Researcher: How does a helical minibinder grip a surface where oily side chains and bare glycines lie among charged residues? That is the problem at this site on a sensory histidine-kinase / response regulator from Legionella.

The target sequence: MENNQGKRSSDALENKPDLLNLANFPLLNEQAGLNTANSKSVLAEMLTIMVNDSLPNDLARMKEAHDLNDWESTQNIAHKIKGGAVYLGTVRLKMACQHLEHYWKSGHSELLEPLYQQVITVINDSLEAMNDWLEKHG

The starting binder: SSLEQLEGILAEMARIVANKIKLIFADRLDEIDDELIEREVEELREKARNIDDEDLREEALEAVEYFVGFLDFLSKVREEKRRKLRRRRRRRR

Predicted complex (target, then binder):
């Protein structure tokens, strides 16, 4: 049986800044979205719905769950957002949601609030990046 | 092998997504077979559950759930396309 406690202790001390540092991940990987959509025109239509409907609604639901101190619902919504992010190429958003979800599942709580705030910031930055892309190609 | 099973699941999900997108944007909305897709999702879940390697099994199960979430998003896209088609028909009358 592997001893994960020793590994986790070393990783936890070394990895805390990495959970809150997403600068190396792009806000929007155009090629990933194009691989899904197969054209800029199709990608534009999908991003339009994401920007105007899906992501703003998920953001509002996440803030409401957070205001109720409901971390299980908060991270469940992050999980939903992550699914769309994987396919449309919002890579930093995928990572922000993944870090919150995985951290909650680990049973630790001290970083939940900063990880949540990171998700909120990255959602807004991703909306701007998608809107910028749509203005250039839409 | 467990890796080959995971790769097969990922490839099948990619084909299903690509076909649904193709039909939506070719205005072939009625050709999307939701009952078939639902059956394919359950078959993919079962294939993922049968992977022996624990880490690869969890990766496959997680990937299937991302796929289901994205299929749901594509249903929103499909419905918006359907609304646009109804508006276009009304304007021509």
């Amino acid at each position: 049986m592997e001893n994960n406690q020793g590994k986790r202790s070393s990783d936890a001390l070394e990895n805390k800044p990495d959970l809150l540092n997403l600068a190396n991940f792009p806000l929007l990987n155009e090629q990933a979205g194009l691989n899904t959509a197969n054209s800029k025109s199709v990608l534009a239509e999908m991003l339009t719905i994401m920007v105007n409907d899906s992501l703003p609604n998920d953001l509002a639901r996440m803030k409401e769950a957070h205001d109720l101190n409901d971390w299980e619902s908060t991270q469940n919504i992050a999980h939903k957002i992550k699914g769309g992010a994987v396919y449309l190429g919002t890579v930093r958003l995928k990572m922000a949601c993944q870090h919150l979800e995985h951290y909650w599942k680990s049973g630790h709580s001290e970083l939940l609030e900063p990880l949540y705030q990171q998700v909120i910031t990255v959602i807004n930055d991703s909306l701007e990046a998608m809107n910028d892309w749509l203005e250039k190609h839409g | 092998s467990s890796l080959e099973q995971l790769e097969g699941i990922l490839a099948e999900m990619a084909r299903i997504v690509a076909n649904k997108i193709k039909l939506i944007f070719a205005d072939r909305l009625d050709e999307i077979d939701d009952e078939l897709i639902e059956r394919e999702v359950e078959e993919l879940r079962e294939k993922a559950r049968n992977i022996d390697d624990e880490d690869l099994r969890e990766e496959a199960l997680e990937a299937v759930e991302y796929f289901v979430g994205f299929l749901d998003f594509l249903s929103k896209v499909r419905e918006e396309k359907r609304r646009k088609l109804r508006r276009r028909r009304r304007r021509r009358r």

Modeller: Every structure and effect here comes from comparing computed models of the interface, and none is measured. The binder starts with V17, I21 and F25 of its first helix against the target, while its third helix supplies most other contacts. Each candidate carries one replacement and is compared with the reference, the best design so far.

Researcher: The binder's F73 rests against the target's M46, I49, M50, S54 and L88. What happens to binding with F73I?

Modeller: Predicted binding decreases. Isoleucine keeps only M50, and the binder's F25 loses the target's M46, although new contacts form elsewhere. Being hydrophobic seems insufficient without the ring's reach.

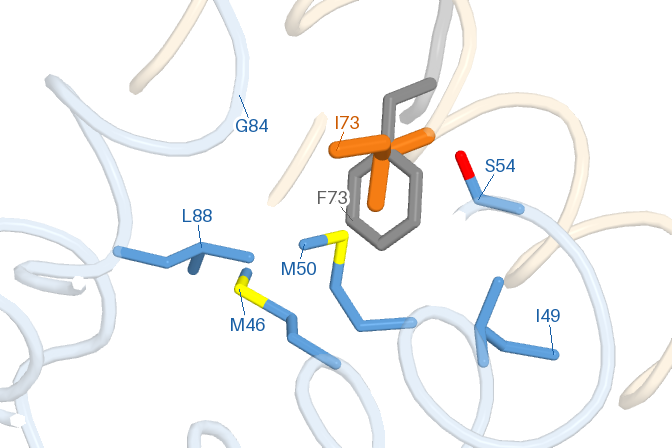
F73I beside the target's M46, I49, M50 and L88, with the old side chain gray, the new one orange and target residues blue. Dashes in these pictures mark polar contacts in a single prediction; some don't hold up in repeat predictions, and the text doesn't count them.

Researcher: The binder's G69 has no lasting target contact. What is your verdict on G69S?

Modeller: Favourable; predicted binding goes up. Serine hydrogen-bonds to the backbone of the target's K80, and the binder's E62 gains a hydrogen bond to the target's H102. These bonds may help, as may removing a flexible glycine from a helix. This candidate becomes the reference.

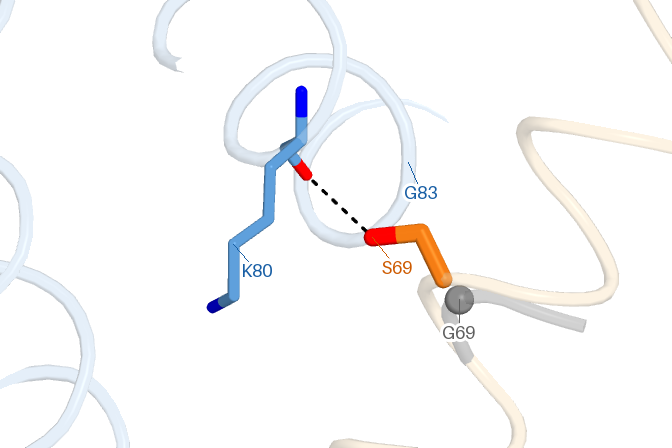
G69S with the target's K80 and G83.

Researcher: Does F73H hurt, given the phenylalanine's contacts around the target's M46, M50 and L88?

Modeller: Yes, predicted binding suffers badly. The model cannot place the binder with confidence, so there are no new contacts to interpret. A smaller, more polar ring plausibly suits this oily patch poorly.

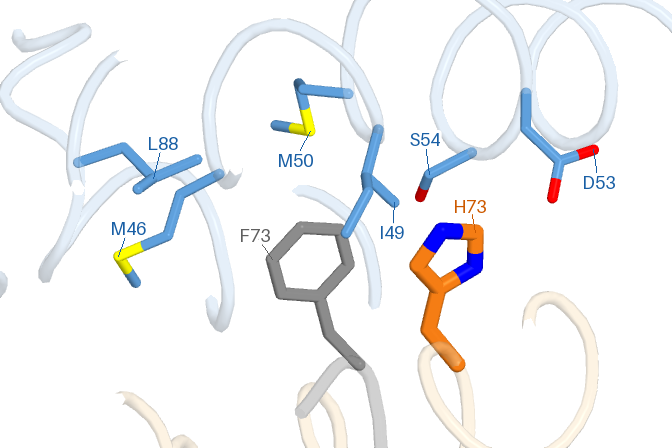
F73H with the target's M46, I49, M50 and L88.

Researcher: The binder's Y66 lies against the target's H79, K82 and G83, and hydrogen-bonds to K82 and E101. What does Y66D do?

Modeller: Predicted binding increases. Aspartate touches the target's K82 and V86 and forms a salt bridge with K82. The binder's F70 gains contact with the target's G83, while S69 loses its backbone bond. The charge pair could help, or a shorter side chain could let the helix settle better. The reference now carries G69S and Y66D.

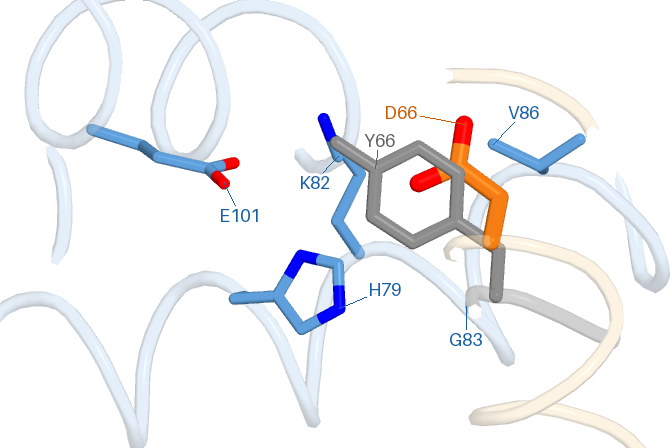
Y66D with the target's H79, K82, V86 and E101.

Researcher: The binder's F67 leans on the target's Y87. How do you judge F67Y?

Modeller: Unfavourable; predicted binding goes down. Tyrosine still touches Y87, so the contacts don't explain the loss.

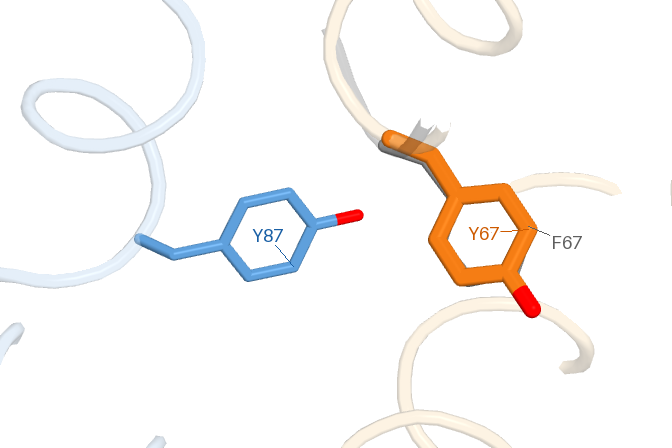
F67Y with the target's Y87.

Researcher: The binder's K76 sits near a like charge, the target's K80. Would K76L do harm?

Modeller: No, it is essentially neutral in the prediction. Leucine removes the charge and meets the target's I49, D53 and S54, but apparently these changes bring little net benefit. The reference keeps lysine.

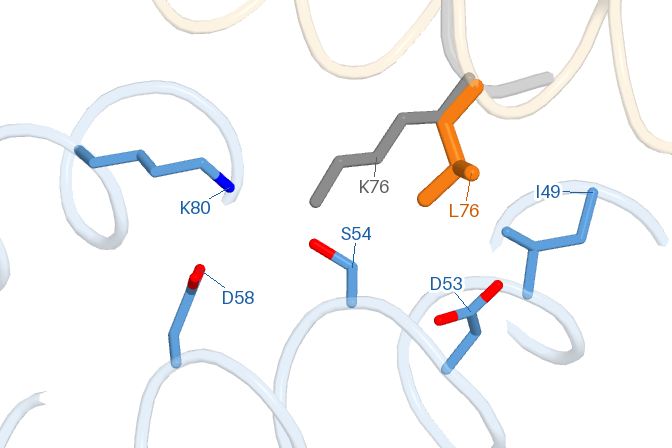
K76L with the target's I49, D53, S54 and K80.

Researcher: The binder's F70 contacts the target's T36, G83, G84, Y87 and L88. What follows from F70T?

Modeller: Predicted binding falls sharply. Threonine keeps Y87 and hydrogen-bonds to the G83 backbone. The binder's F73 shifts from the target's M46 and I49 toward G84, and the salt bridge from binder K81 to target E45 disappears. Glycines leave room for a broad ring to lie against a helix, and threonine probably cannot fill it.

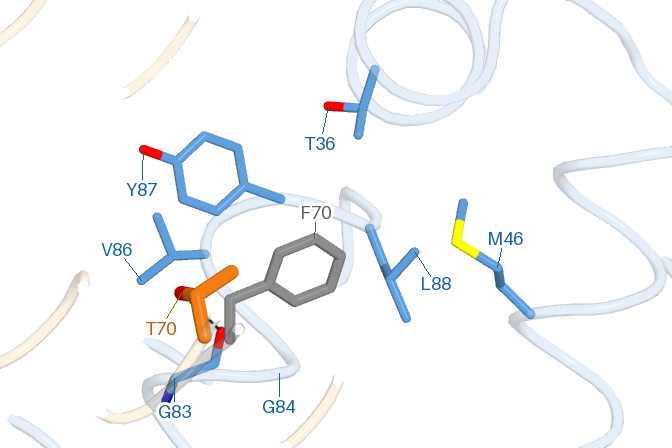
F70T with the target's T36, G83, G84, Y87 and L88.

Researcher: E40, on the binder's second helix, makes no steady contact with the target. What is the verdict on E40R?

Modeller: Neutral; predicted binding is flat. Arginine finds no partner either, so the charge reversal is probably too remote to matter.

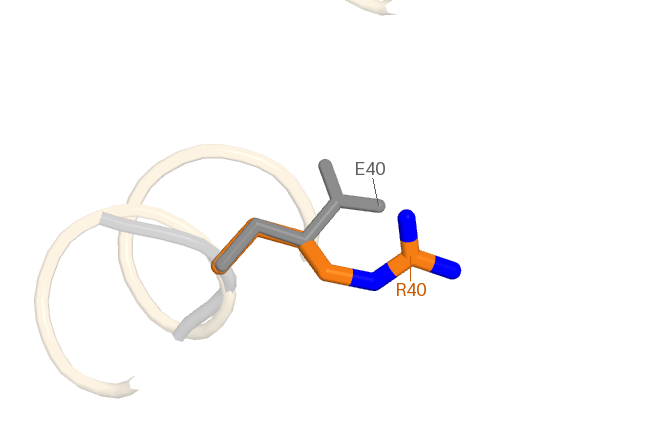
E40R, with no target residue close enough to draw.

Researcher: R93, at the binder's tail, also has no regular target partner. Does R93Q cost anything?

Modeller: No, the prediction is about the same. Glutamine likewise stays clear of the target, which suggests this charge contributes little.

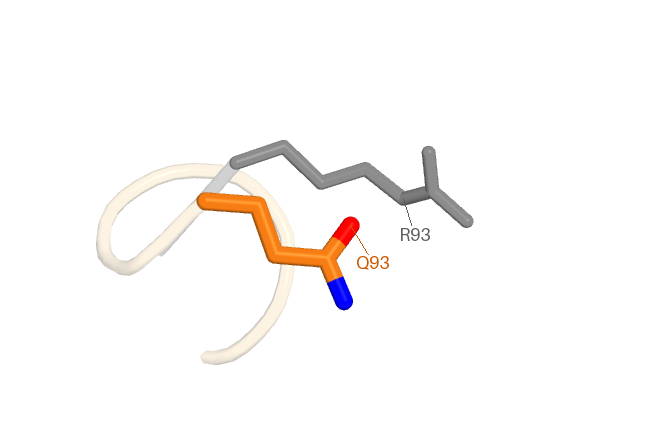
R93Q, with no target residue in drawing range.

Researcher: L61 is on the binder's third helix, without a persistent target contact. What happens with L61I?

Modeller: Predicted binding stays put. Isoleucine doesn't engage the target, and the altered branching seems to be tolerated.

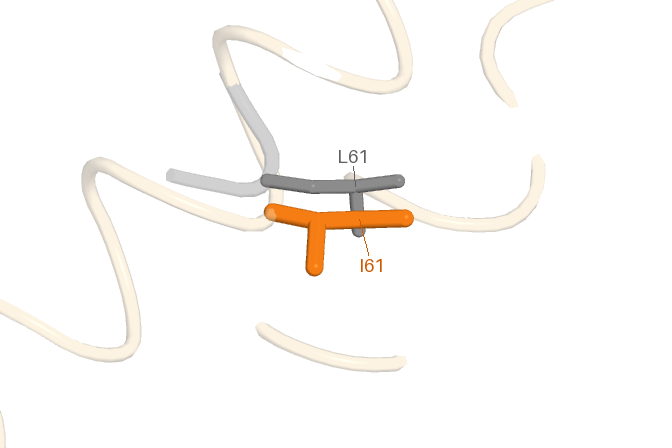
L61I, with no target residue near enough to show.

Researcher: How do you rate K76I, replacing the binder's lysine near the target's K80?

Modeller: Neutral; computed binding is level. Isoleucine only grazes the target's I49, D53 and S54, probably too lightly to add grip.

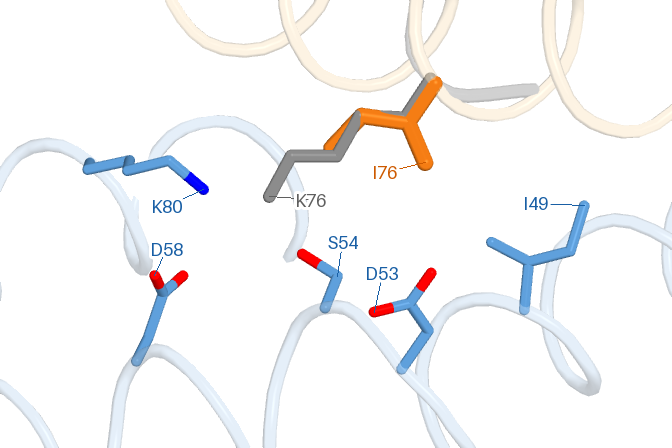
K76I with the target's I49, D53, S54 and K80.

Researcher: Is F73N damaging, where the binder's ring covers the target's M46, I49, M50, S54 and L88?

Modeller: Yes, predicted binding suffers greatly. Asparagine gives up all that packing for a hydrogen bond to the target's K80. The binder's S69 regains its backbone bond, but its E80 loses the target's I49. Polar bonds apparently cannot make up for leaving the hydrophobic patch uncovered.

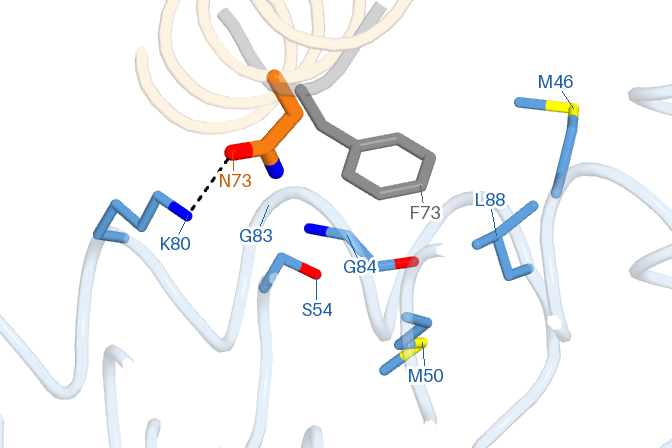
F73N with the target's M46, M50, K80 and L88.

Researcher: Suppose the binder's K76, beside the target's K80, takes a ring with K76Y. How does binding respond?

Modeller: It is predicted to hold steady. Tyrosine touches the target's I49 and D53 and hydrogen-bonds to D53. However, the binder's E80 now lies near that same acidic residue, which may offset any gain.

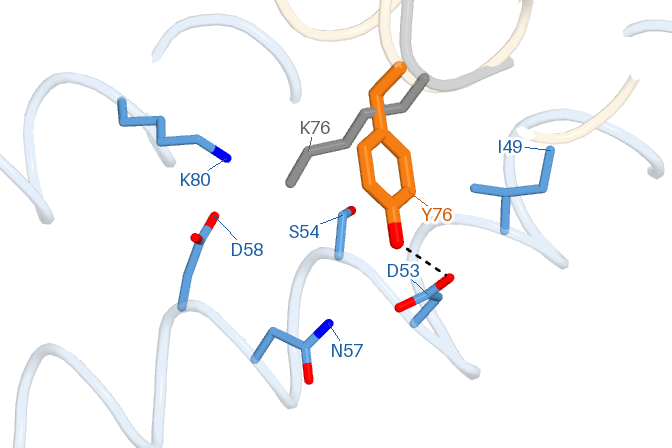
K76Y with the target's I49, D53 and K80.

Researcher: What is your verdict on F70N, where the binder's ring spans the target's T36, G83, G84, Y87 and L88?

Modeller: Unfavourable; predicted binding goes down. Asparagine touches G83 and Y87 and bonds to the G83 backbone, but loses the rest. As with threonine, the binder's F73 shifts and its K81 salt bridge breaks. The ring at 70 therefore seems to help position other contacts too. The contacts don't clearly explain why threonine fares worse.

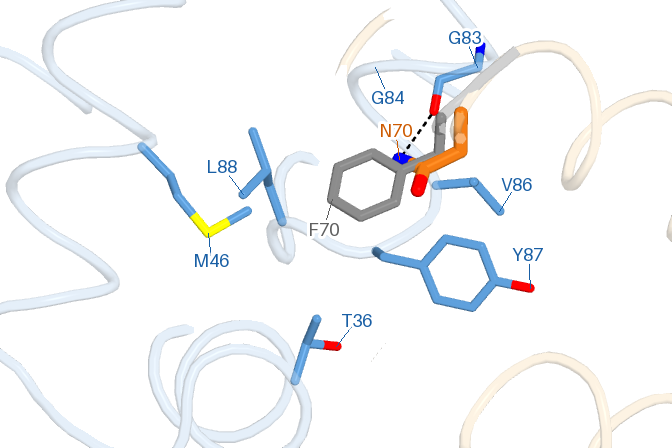
F70N with the target's T36, G83, G84, Y87 and L88.

Researcher: Does K76V hurt, in place of the binder's positive charge near the target's K80?

Modeller: No, it is expected to be essentially neutral. Valine just brushes the target's I49 and D53. With leucine, isoleucine and tyrosine also level, neither the nearby like charge nor extra packing appears decisive here.

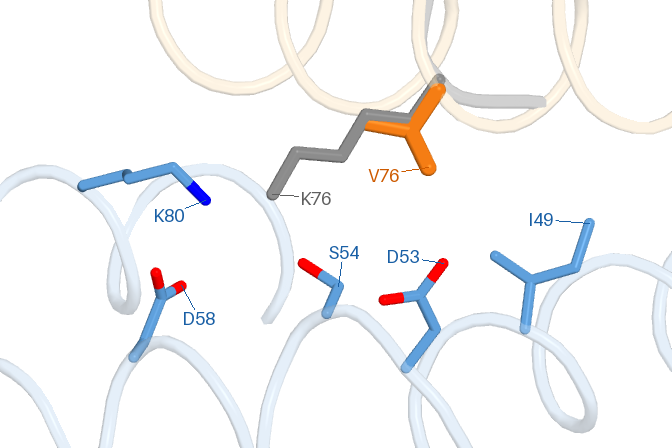
K76V with the target's I49, D53 and K80.

Researcher: The binder's D66 touches the target's V86 and K82, forming a salt bridge with the lysine. What happens with D66S?

Modeller: Predicted binding stays put. Serine keeps only V86, so the salt bridge looks dispensable. Aspartate's earlier gain may owe more to removing the bulky tyrosine than to adding charge. The reference keeps aspartate.

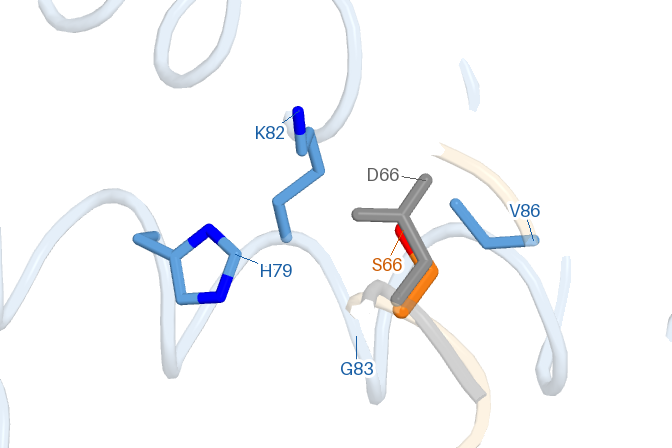
D66S with the target's K82 and V86.

Researcher: Which design is best overall?

Modeller: The one carrying G69S and Y66D, which is predicted to bind far better than the start and has a confidently modelled interface.

Its sequence: SSLEQLEGILAEMARIVANKIKLIFADRLDEIDDELIEREVEELREKARNIDDEDLREEALEAVEDFVSFLDFLSKVREEKRRKLRRRRRRRR

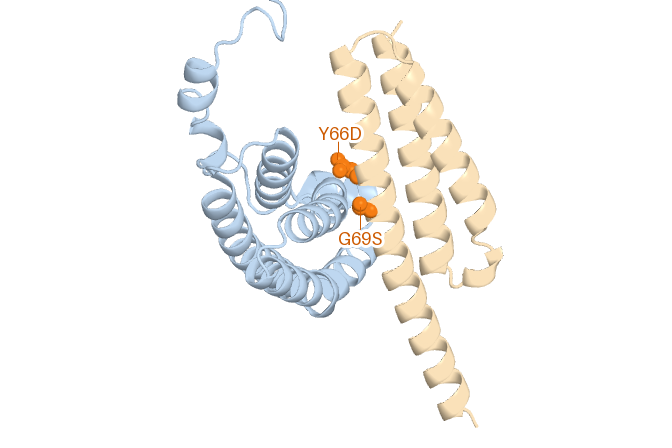
The final complex, with the target pale blue, the binder pale orange and the side chains changed by G69S and Y66D as orange spheres.

Researcher: What does this target want from a binder?

Modeller: The predictions favour two large hydrophobic rings on the binder: F70 over the target's G83, G84, Y87 and L88, and F73 against its M46, I49, M50 and L88. Avoid smaller or polar substitutes there, even ones that add a hydrogen bond. Binder position 67, beside the target's Y87, prefers phenylalanine to tyrosine.

Nearby, the predictions favour small polar side chains on the binder: aspartate or serine at 66, and serine over glycine at 69, where it hydrogen-bonds to the target's H79 in the final model. The binder's V17, I21, F25 and V77 extend the hydrophobic contact, and its E62 and K81 pair with the target's K82 and E45, though none of these is tested by replacement. Binder position 76 accepts varied side chains without predicted gain, and the replacements at 40, 61 and 93, which don't engage the target, offer none either.